Researcher: The surface this binder covers is an arginine-rich helical face, with an exposed tryptophan and a neighbouring stretch of tail, on a DUF1318 domain-containing protein from Hyphomicrobiaceae.

The target sequence is: MIPTRLFIAAAAILATTTIAAQAHSTRPIDREMDRQAASIEDGRQSGKITWREGRKLRSEQRKIYRARNRFLADGDLNGREYRRLRSMQKSAAWNIVNEKHDGWRRWKILPRVGR

The starting design, a 94-residue helical minibinder, is: MDEFEKLLKEFEKAAEKVLKGLSSSSVKKELLKELKKEANYNDNKALELEDYIDDNFDDDDEDDEEYQELEKELEKYASRVDQLGVLIVLLEHN

The two are predicted to dock like this:
């Protein structure tokens, strides 16, 4: 019966489309990684963060990058893996903001030049 | 006194004059340029060492003599960047 085989083929196409729709692009992850790297660099070059603070933030970025690569080694990024990376990036974003605020506090408590 | 410490003393003296209002705006601008140049040099050296350490060592290597020497050298450059950064921030906010 042609209708039954066409329906199974349509279901297979829908299942394939559904699987592809569940796959997440890495583009939002990679754009956020670029944004965070730029924010860390800004903090470093402006003196808002110490080199040690910057190293901690860069180490966190490396962990996110390695997790991204591990997840992609299994194929496309699934929803659970995507949410994991976004959660790591949210935590990292918060750490960047906190360290840049601590940098101005560090600036205020450090000895003045020539004192 | 080593070469960096001598250079830092010169930067500190010049920055003090600027902060006391004893220098023109062009002198301040040139001082900031030279501070940032020196900071960038030391930063690039520290980043190079960071990349090498991250690529060649892990947490199990904490007692490795080469690892410890590289970390010490990294901390030298990183400390220089932070010291120069204090002057840059002070000058940019005054």
């Amino acid at each position: 019966m042609i209708p039954t085989r066409l329906f199974i083929a349509a279901a297979a196409i829908l299942a394939t489309t559904t699987i592809a729709a569940q796959a997440h692009s890495t583009r939002p992850i990679d754009r956020e990684m670029d944004r965070q790297a730029a924010s860390i660099e800004d903090g470093r070059q402006s003196g808002k963060i110490t080199w040690r603070e910057g190293r901690k933030l860069r180490s966190e970025q490396r962990k996110i990058y390695r997790a991204r690569n591990r997840f992609l080694a299994d194929g496309d990024l699934n929803g659970r893996e995507y949410r994991r990376l976004r959660s790591m990036q949210k935590s990292a974003a918060w750490n960047i903001v906190n360290e840049k605020h601590d940098g101005w506090r560090r600036w205020k408590i450090l000895p003045r030049v020539g004192r | 006194m080593d070469e960096f410490e001598k250079l830092l003393k010169e930067f500190e003296k010049a920055a003090e004059k600027v902060l006391k209002g004893l220098s023109s705006s062009s002198v301040k601008k040139e001082l900031l340029k030279e501070l940032k140049k020196e900071a960038n040099y030391n930063d690039n050296k520290a980043l190079e060492l960071e990349d090498y350490i991250d690529d060649n060592f892990d947490d199990d290597d904490e007692d490795d003599e080469e690892y410890q020497e590289l970390e010490k050298e990294l901390e030298k450059y990183a400390s220089r960047v932070d010291q120069l950064g204090v002057l840059i921030v002070l000058l940019e906010h005054n």

Modeller: All the structures and outcomes here are in silico predictions, with nothing measured. At the start, the binder's second and third helices surround the target's W51, acidic side chains pair with its arginines, and the first and third helices reach its tail. Each step alters the binder and is compared with the parent, the best design so far.

Researcher: What happens with D54E, D55Y and A78M?

Modeller: The calculation disfavors them, and no reliable pose emerges. In the parent's second helix, D54 forms a salt bridge with the target's R62, which D55 only grazes. On the third helix, A78 lies against the target's W51. Methionine may crowd that ring, but all three side chains grow, so the cause is uncertain.

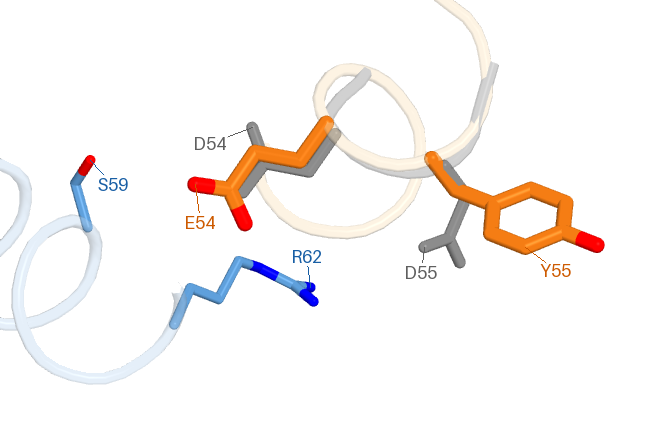
D54E and D55Y overlaid on the parent's pose near the target's S59 and R62, with old side chains gray, new ones orange and target residues blue. Here and below, any dashes link polar atoms that lie close in one sampled model; the text counts only contacts that most of the models share.

Researcher: What about G85Y, in the third helix?

Modeller: Predicted binding is essentially unchanged, so the parent stays. Tyrosine reaches the target's Q45, where glycine had no lasting contact. The binder's E50 also gains contacts with the target's R55 and R62, while V89 leaves the target's G47, with no clear net benefit.

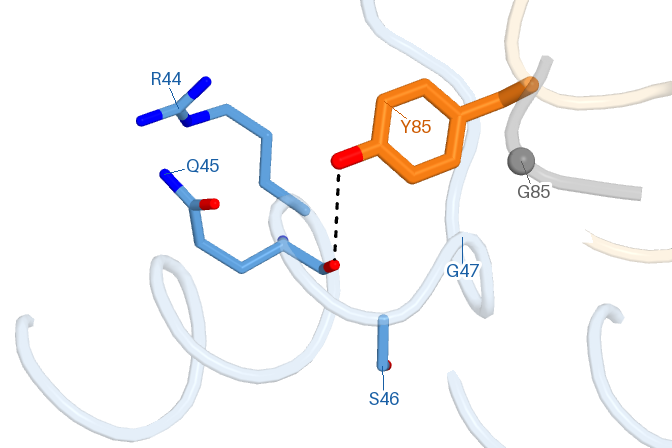
G85Y beside the target's R44, Q45, S46 and G47.

Researcher: And L47F with H93E?

Modeller: This variant is expected to be a stronger binder and becomes the parent. Leucine touched the target's W51; phenylalanine keeps that contact and adds R58, plausibly because an aromatic face suits both tryptophan and arginine. Near the binder's end, E93 gives up histidine's contact with the target's W107, and V89 leaves the target's G47. Either substitution could supply the gain.

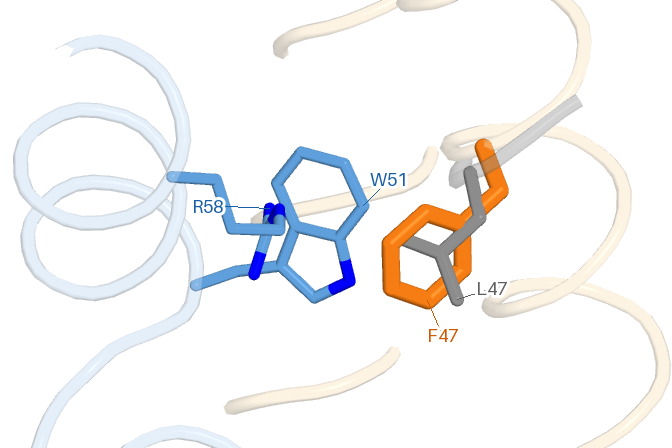
L47F with the target's W51 and R58.

Researcher: How do L8F and V86Q fare?

Modeller: They are predicted to stabilize the complex, and both carry forward. Position 8, in the first helix, has no persistent target contact with either side chain. Glutamine at 86 rests on the target's W107 as valine did, and the binder's V89 now meets the target's S46. These small differences don't readily explain the result.

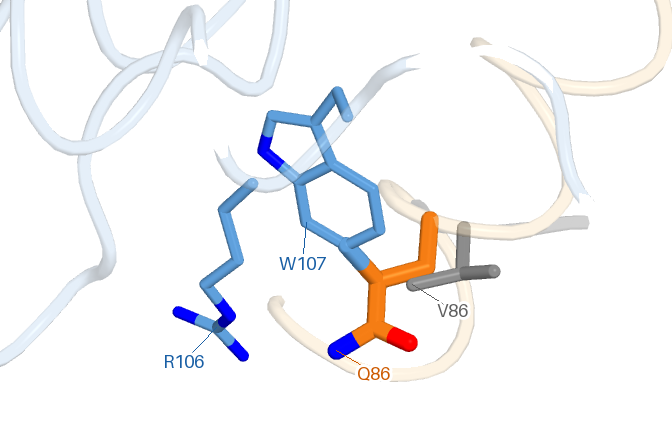
V86Q near the target's R106 and W107.

Researcher: Suppose we make D43R and E93R.

Modeller: A weaker binder is expected. D43 sat near the target's like-charged E41, but formed a salt bridge with R44 and a hydrogen bond to W51. Arginine pairs with E41 instead and lies against W51, while R93 just brushes the target's W107. The binder's F47 loses the target's R44, and E50 and L74 stop packing against W51, though E50 gains a hydrogen bond to it. Extra positive charge probably suits this basic surface poorly.

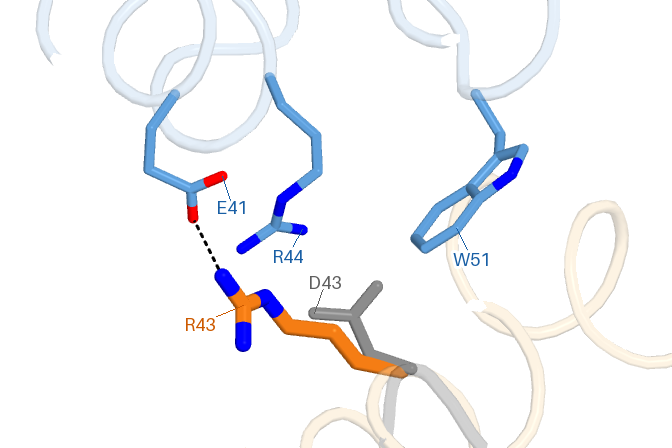
D43R among the target's E41, R44 and W51.

Researcher: What does G85Y do in the current parent?

Modeller: Here it is favored by the calculation, and it is kept. Tyrosine now lies against both R44 and Q45 of the target, filling a spot where glycine made no stable contact. The intervening substitutions may position the ring better, so a neutral result in one background needn't hold in another.

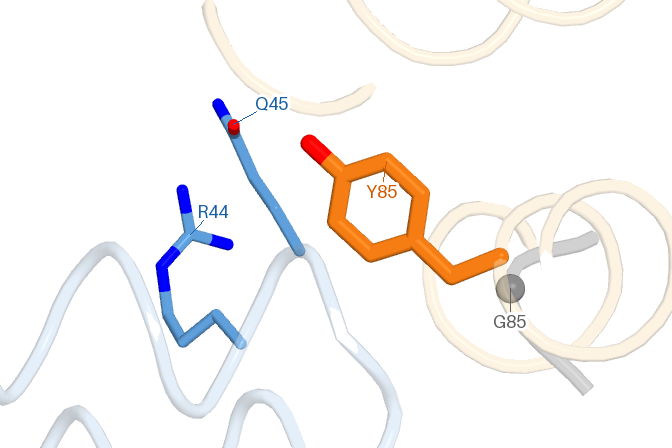
G85Y with the target's R44 and Q45.

Researcher: What comes of E16K, D43H and F47M?

Modeller: Together they are predicted to destabilize the complex greatly. K16, in the first helix, reaches the target's V113, where glutamate only grazed G114. H43 touches the target's W51 but loses aspartate's hydrogen bond and R44 salt bridge. M47 keeps the target's W51 and R58 but drops R44. New salt bridges from the binder's E50 and D51 don't compensate. Losing the aromatic ring may matter, though it isn't tested alone.

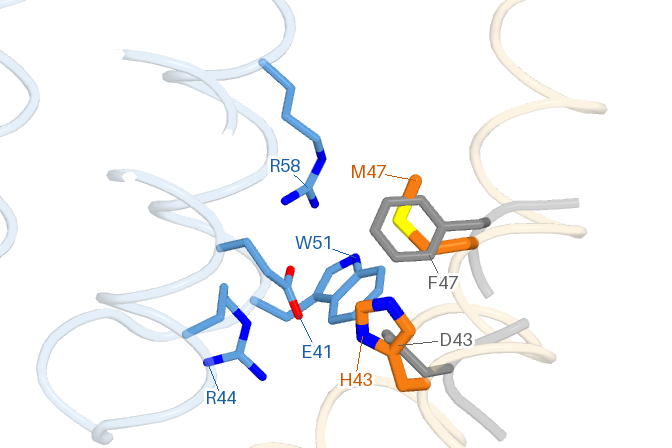
F47M and D43H with the target's E41, R44, W51 and R58.

Researcher: And E93T on its own?

Modeller: The calculation disfavors it. Glutamate only skims the target's W104, and threonine holds no contact, so packing explains little. A negative charge may help at a distance on this basic target, which would also fit the histidine and arginine variants.

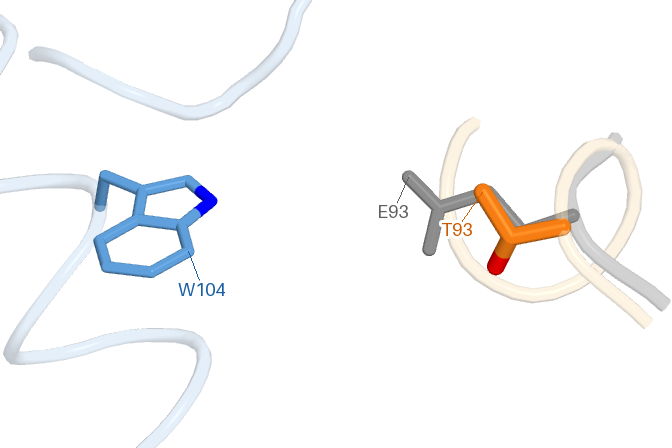
E93T near the target's W104.

Researcher: What is the outcome of E71W, L74E and Y85S?

Modeller: That design is expected to be a much weaker binder, with no dependable pose. In the parent's third helix, E71 pairs with the target's R55, L74 touches W51, and Y85 covers R44 and Q45. The step removes an acid, puts a charge where leucine packed, and strips away a ring, so there are three plausible causes.

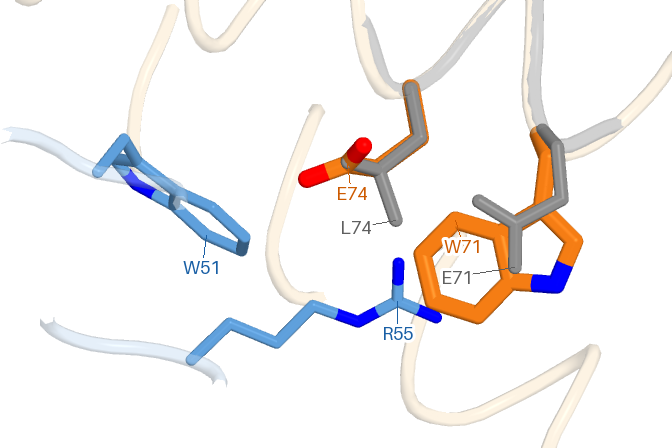
L74E and E71W overlaid on the parent's pose, with the target's W51 and R55.

Researcher: How about D82T and V89Q?

Modeller: They are strongly disfavored by the calculation, which cannot settle on a pose. D82 lay against the target's T50 and accepted a hydrogen bond from the W51 backbone, while V89 touched the target's S46 and W107. Threonine may be unable to reproduce that bond, and glutamine may fit valine's niche poorly.

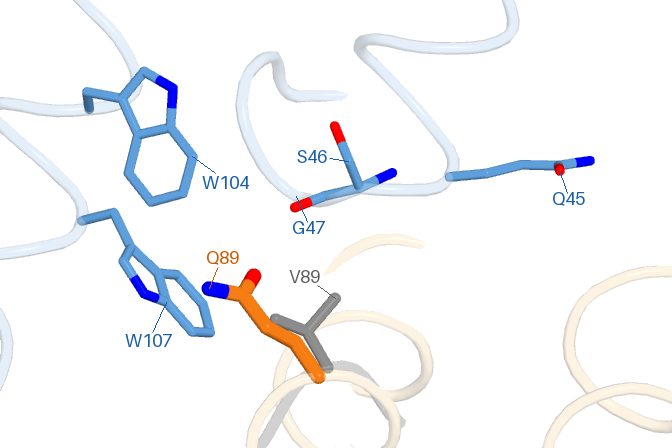
V89Q overlaid on the parent's pose, among the target's Q45, S46, G47, W104 and W107.

Researcher: What do D43T, E75D and L90Q give?

Modeller: They are predicted to stabilize the complex and make the new parent. T43 rests on the target's W51, giving up aspartate's polar bonds but also its like-charge encounter with E41. D75 loses glutamate's salt bridge to the target's R52. Q90 meets the target's I109 and L110, where leucine met V113.

The pose shifts too. The binder's E50 trades packing on the target's W51 for a hydrogen bond, and both E50 and D54 gain salt bridges to R55. Meanwhile F47 leaves the target's R44, and L74 leaves W51. The gain may come from this overall rearrangement.

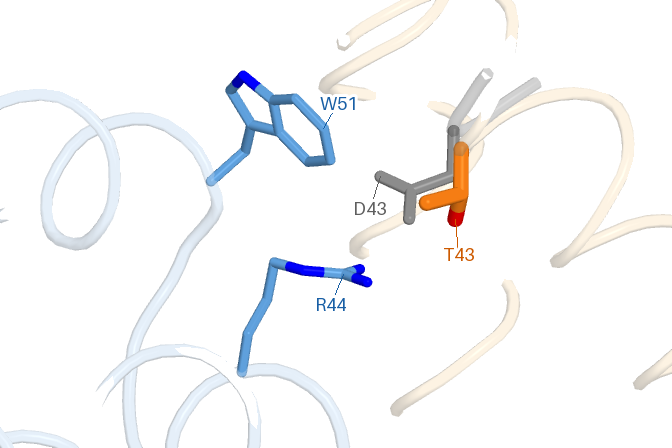
D43T beside the target's R44 and W51.

Researcher: And Y85F with L87T?

Modeller: This pair is expected to give a weaker binder. Phenylalanine touches the target's Q45 just as tyrosine did, and threonine loses only leucine's faint contact with the target's L110. The contacts offer little explanation; the missing hydroxyl or poorer support for the third helix could contribute.

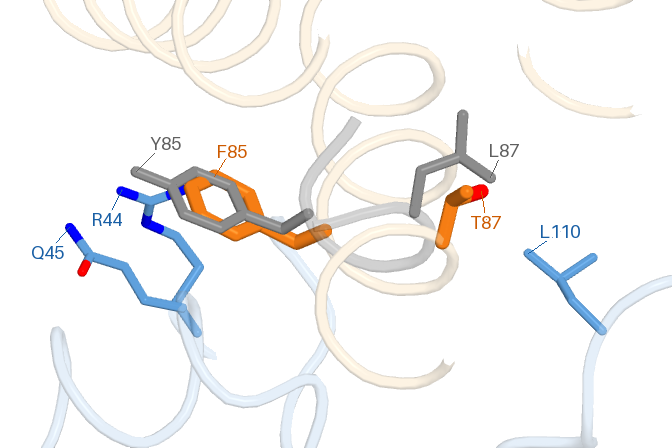
Y85F and L87T with the target's R44, Q45 and L110.

Researcher: What follows from K20D, F47I and D82S?

Modeller: The complex is predicted to be greatly destabilized, and its pose is uncertain. K20 had no regular target contact, but F47 spanned the target's W51 and R58, and D82 bonded to the W51 backbone. Isoleucine lacks the flat ring, and serine lacks aspartate's charge and reach, making those two the likelier causes.

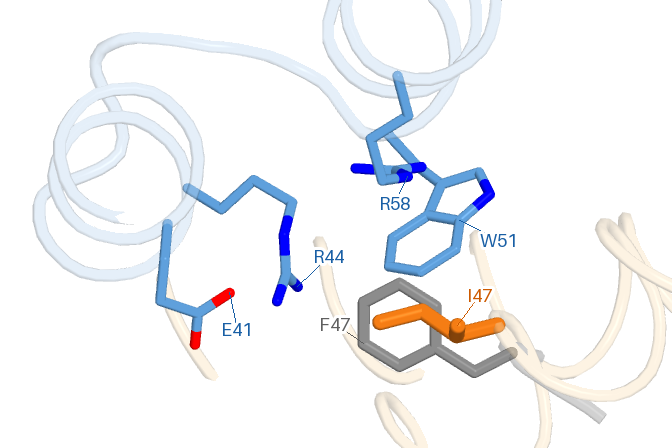
F47I with the target's E41, R44, W51 and R58.

Researcher: What about E12I and A46S?

Modeller: The calculation heavily disfavors them and finds no convincing pose. E12 has no sustained target contact in this parent, whereas A46 sits against the target's W51. Serine's hydroxyl may be unwelcome in that nonpolar contact, although an effect of isoleucine on the binder's first helix can't be excluded.

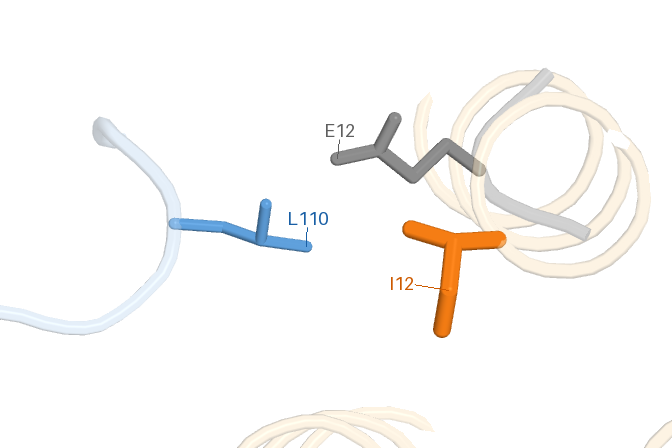
E12I overlaid on the parent's pose near the target's L110.

Researcher: How do E50M and D82E turn out?

Modeller: A far weaker binder is expected, without a trustworthy pose. E50 hydrogen-bonded to the target's W51 and formed salt bridges with R55 and R58, a network methionine can't supply. Glutamate at 82 keeps the charge but may be too long for aspartate's bond to the target's backbone.

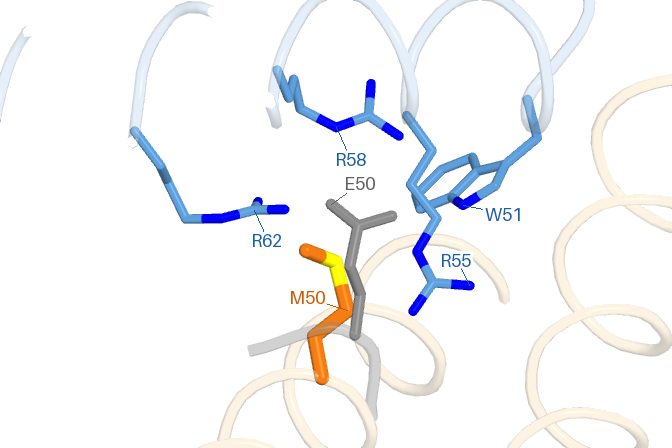
E50M overlaid on the parent's pose, with the target's W51, R55, R58 and R62.

Researcher: And E50V, D55F and L87I?

Modeller: These are predicted to destabilize the complex severely, again leaving the pose unresolved. The binder's D55 and L87 only grazed the target's R66 and L110, respectively. Valine, like methionine, cannot make E50's polar bonds, which makes it the leading suspect, though the effects aren't separated.

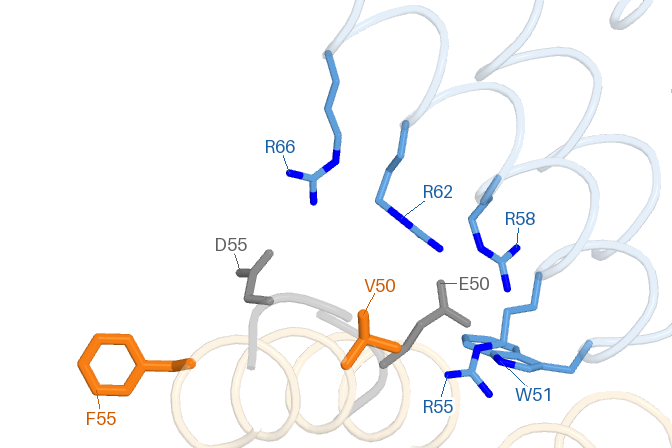
E50V and D55F overlaid on the parent's pose, with the target's W51, R55, R58, R62 and R66.

Researcher: What happens with F47R and D82Q?

Modeller: They are sharply disfavored by the calculation. R47 still touches the target's W51 and R58, but puts a positive charge beside that arginine. Q82 loses the backbone hydrogen bond and scarcely reaches the target's T50 and W51. The binder's E50 also loses its salt bridge to the target's R55, and L74 its contact there. New contacts with the target's tail, from E12 and V89, don't offset this.

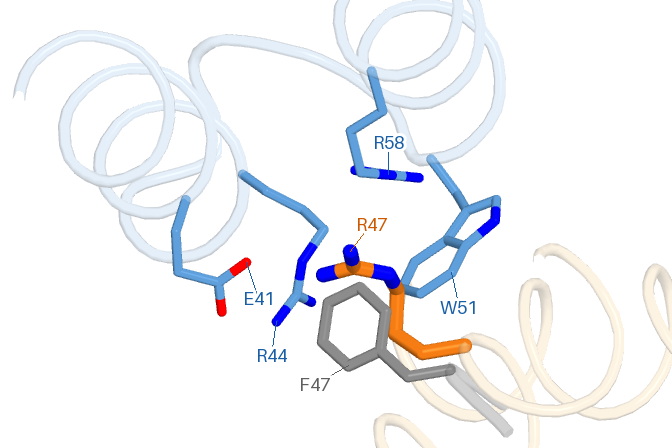
F47R among the target's E41, R44, W51 and R58.

Researcher: Which design is best overall?

Modeller: The one carrying L8F, D43T, L47F, E75D, G85Y, V86Q, L90Q and H93E. It is expected to be a much stronger binder than the start, and its interface is predicted with confidence.

Its sequence is: MDEFEKLFKEFEKAAEKVLKGLSSSSVKKELLKELKKEANYNTNKAFELEDYIDDNFDDDDEDDEEYQELEKELDKYASRVDQLYQLIVQLEEN

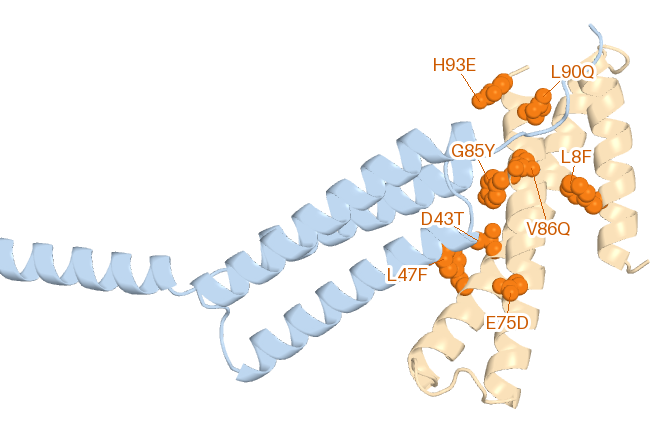
The final complex, with the target pale blue, the binder pale orange and side chains that differ from the start as orange spheres.

Researcher: So what does this target want from a binder?

Modeller: The predictions favor a close fit around the target's W51, made by the binder's T43, small nonpolar A46 and A78, V81 and aromatic F47, which also meets the target's R58. They favor aspartate at binder position 82 to bond with the W51 backbone, and acids at 50, 54 and 71 to engage the target's R55, R58 and R62.

At the edge, the favored binder has tyrosine at 85 against the target's Q45, valine at 89 against S46, and glutamines at 86 and 90 along the tail, plus glutamate at 93. Only Y85 and E93 are supported by single substitutions; the rest is inferred from contacts and combined changes. The predictions argue against adding positive charge near the target's arginines, making position 50 hydrophobic, removing the ring at 47, or replacing D82, even with a close chemical relative.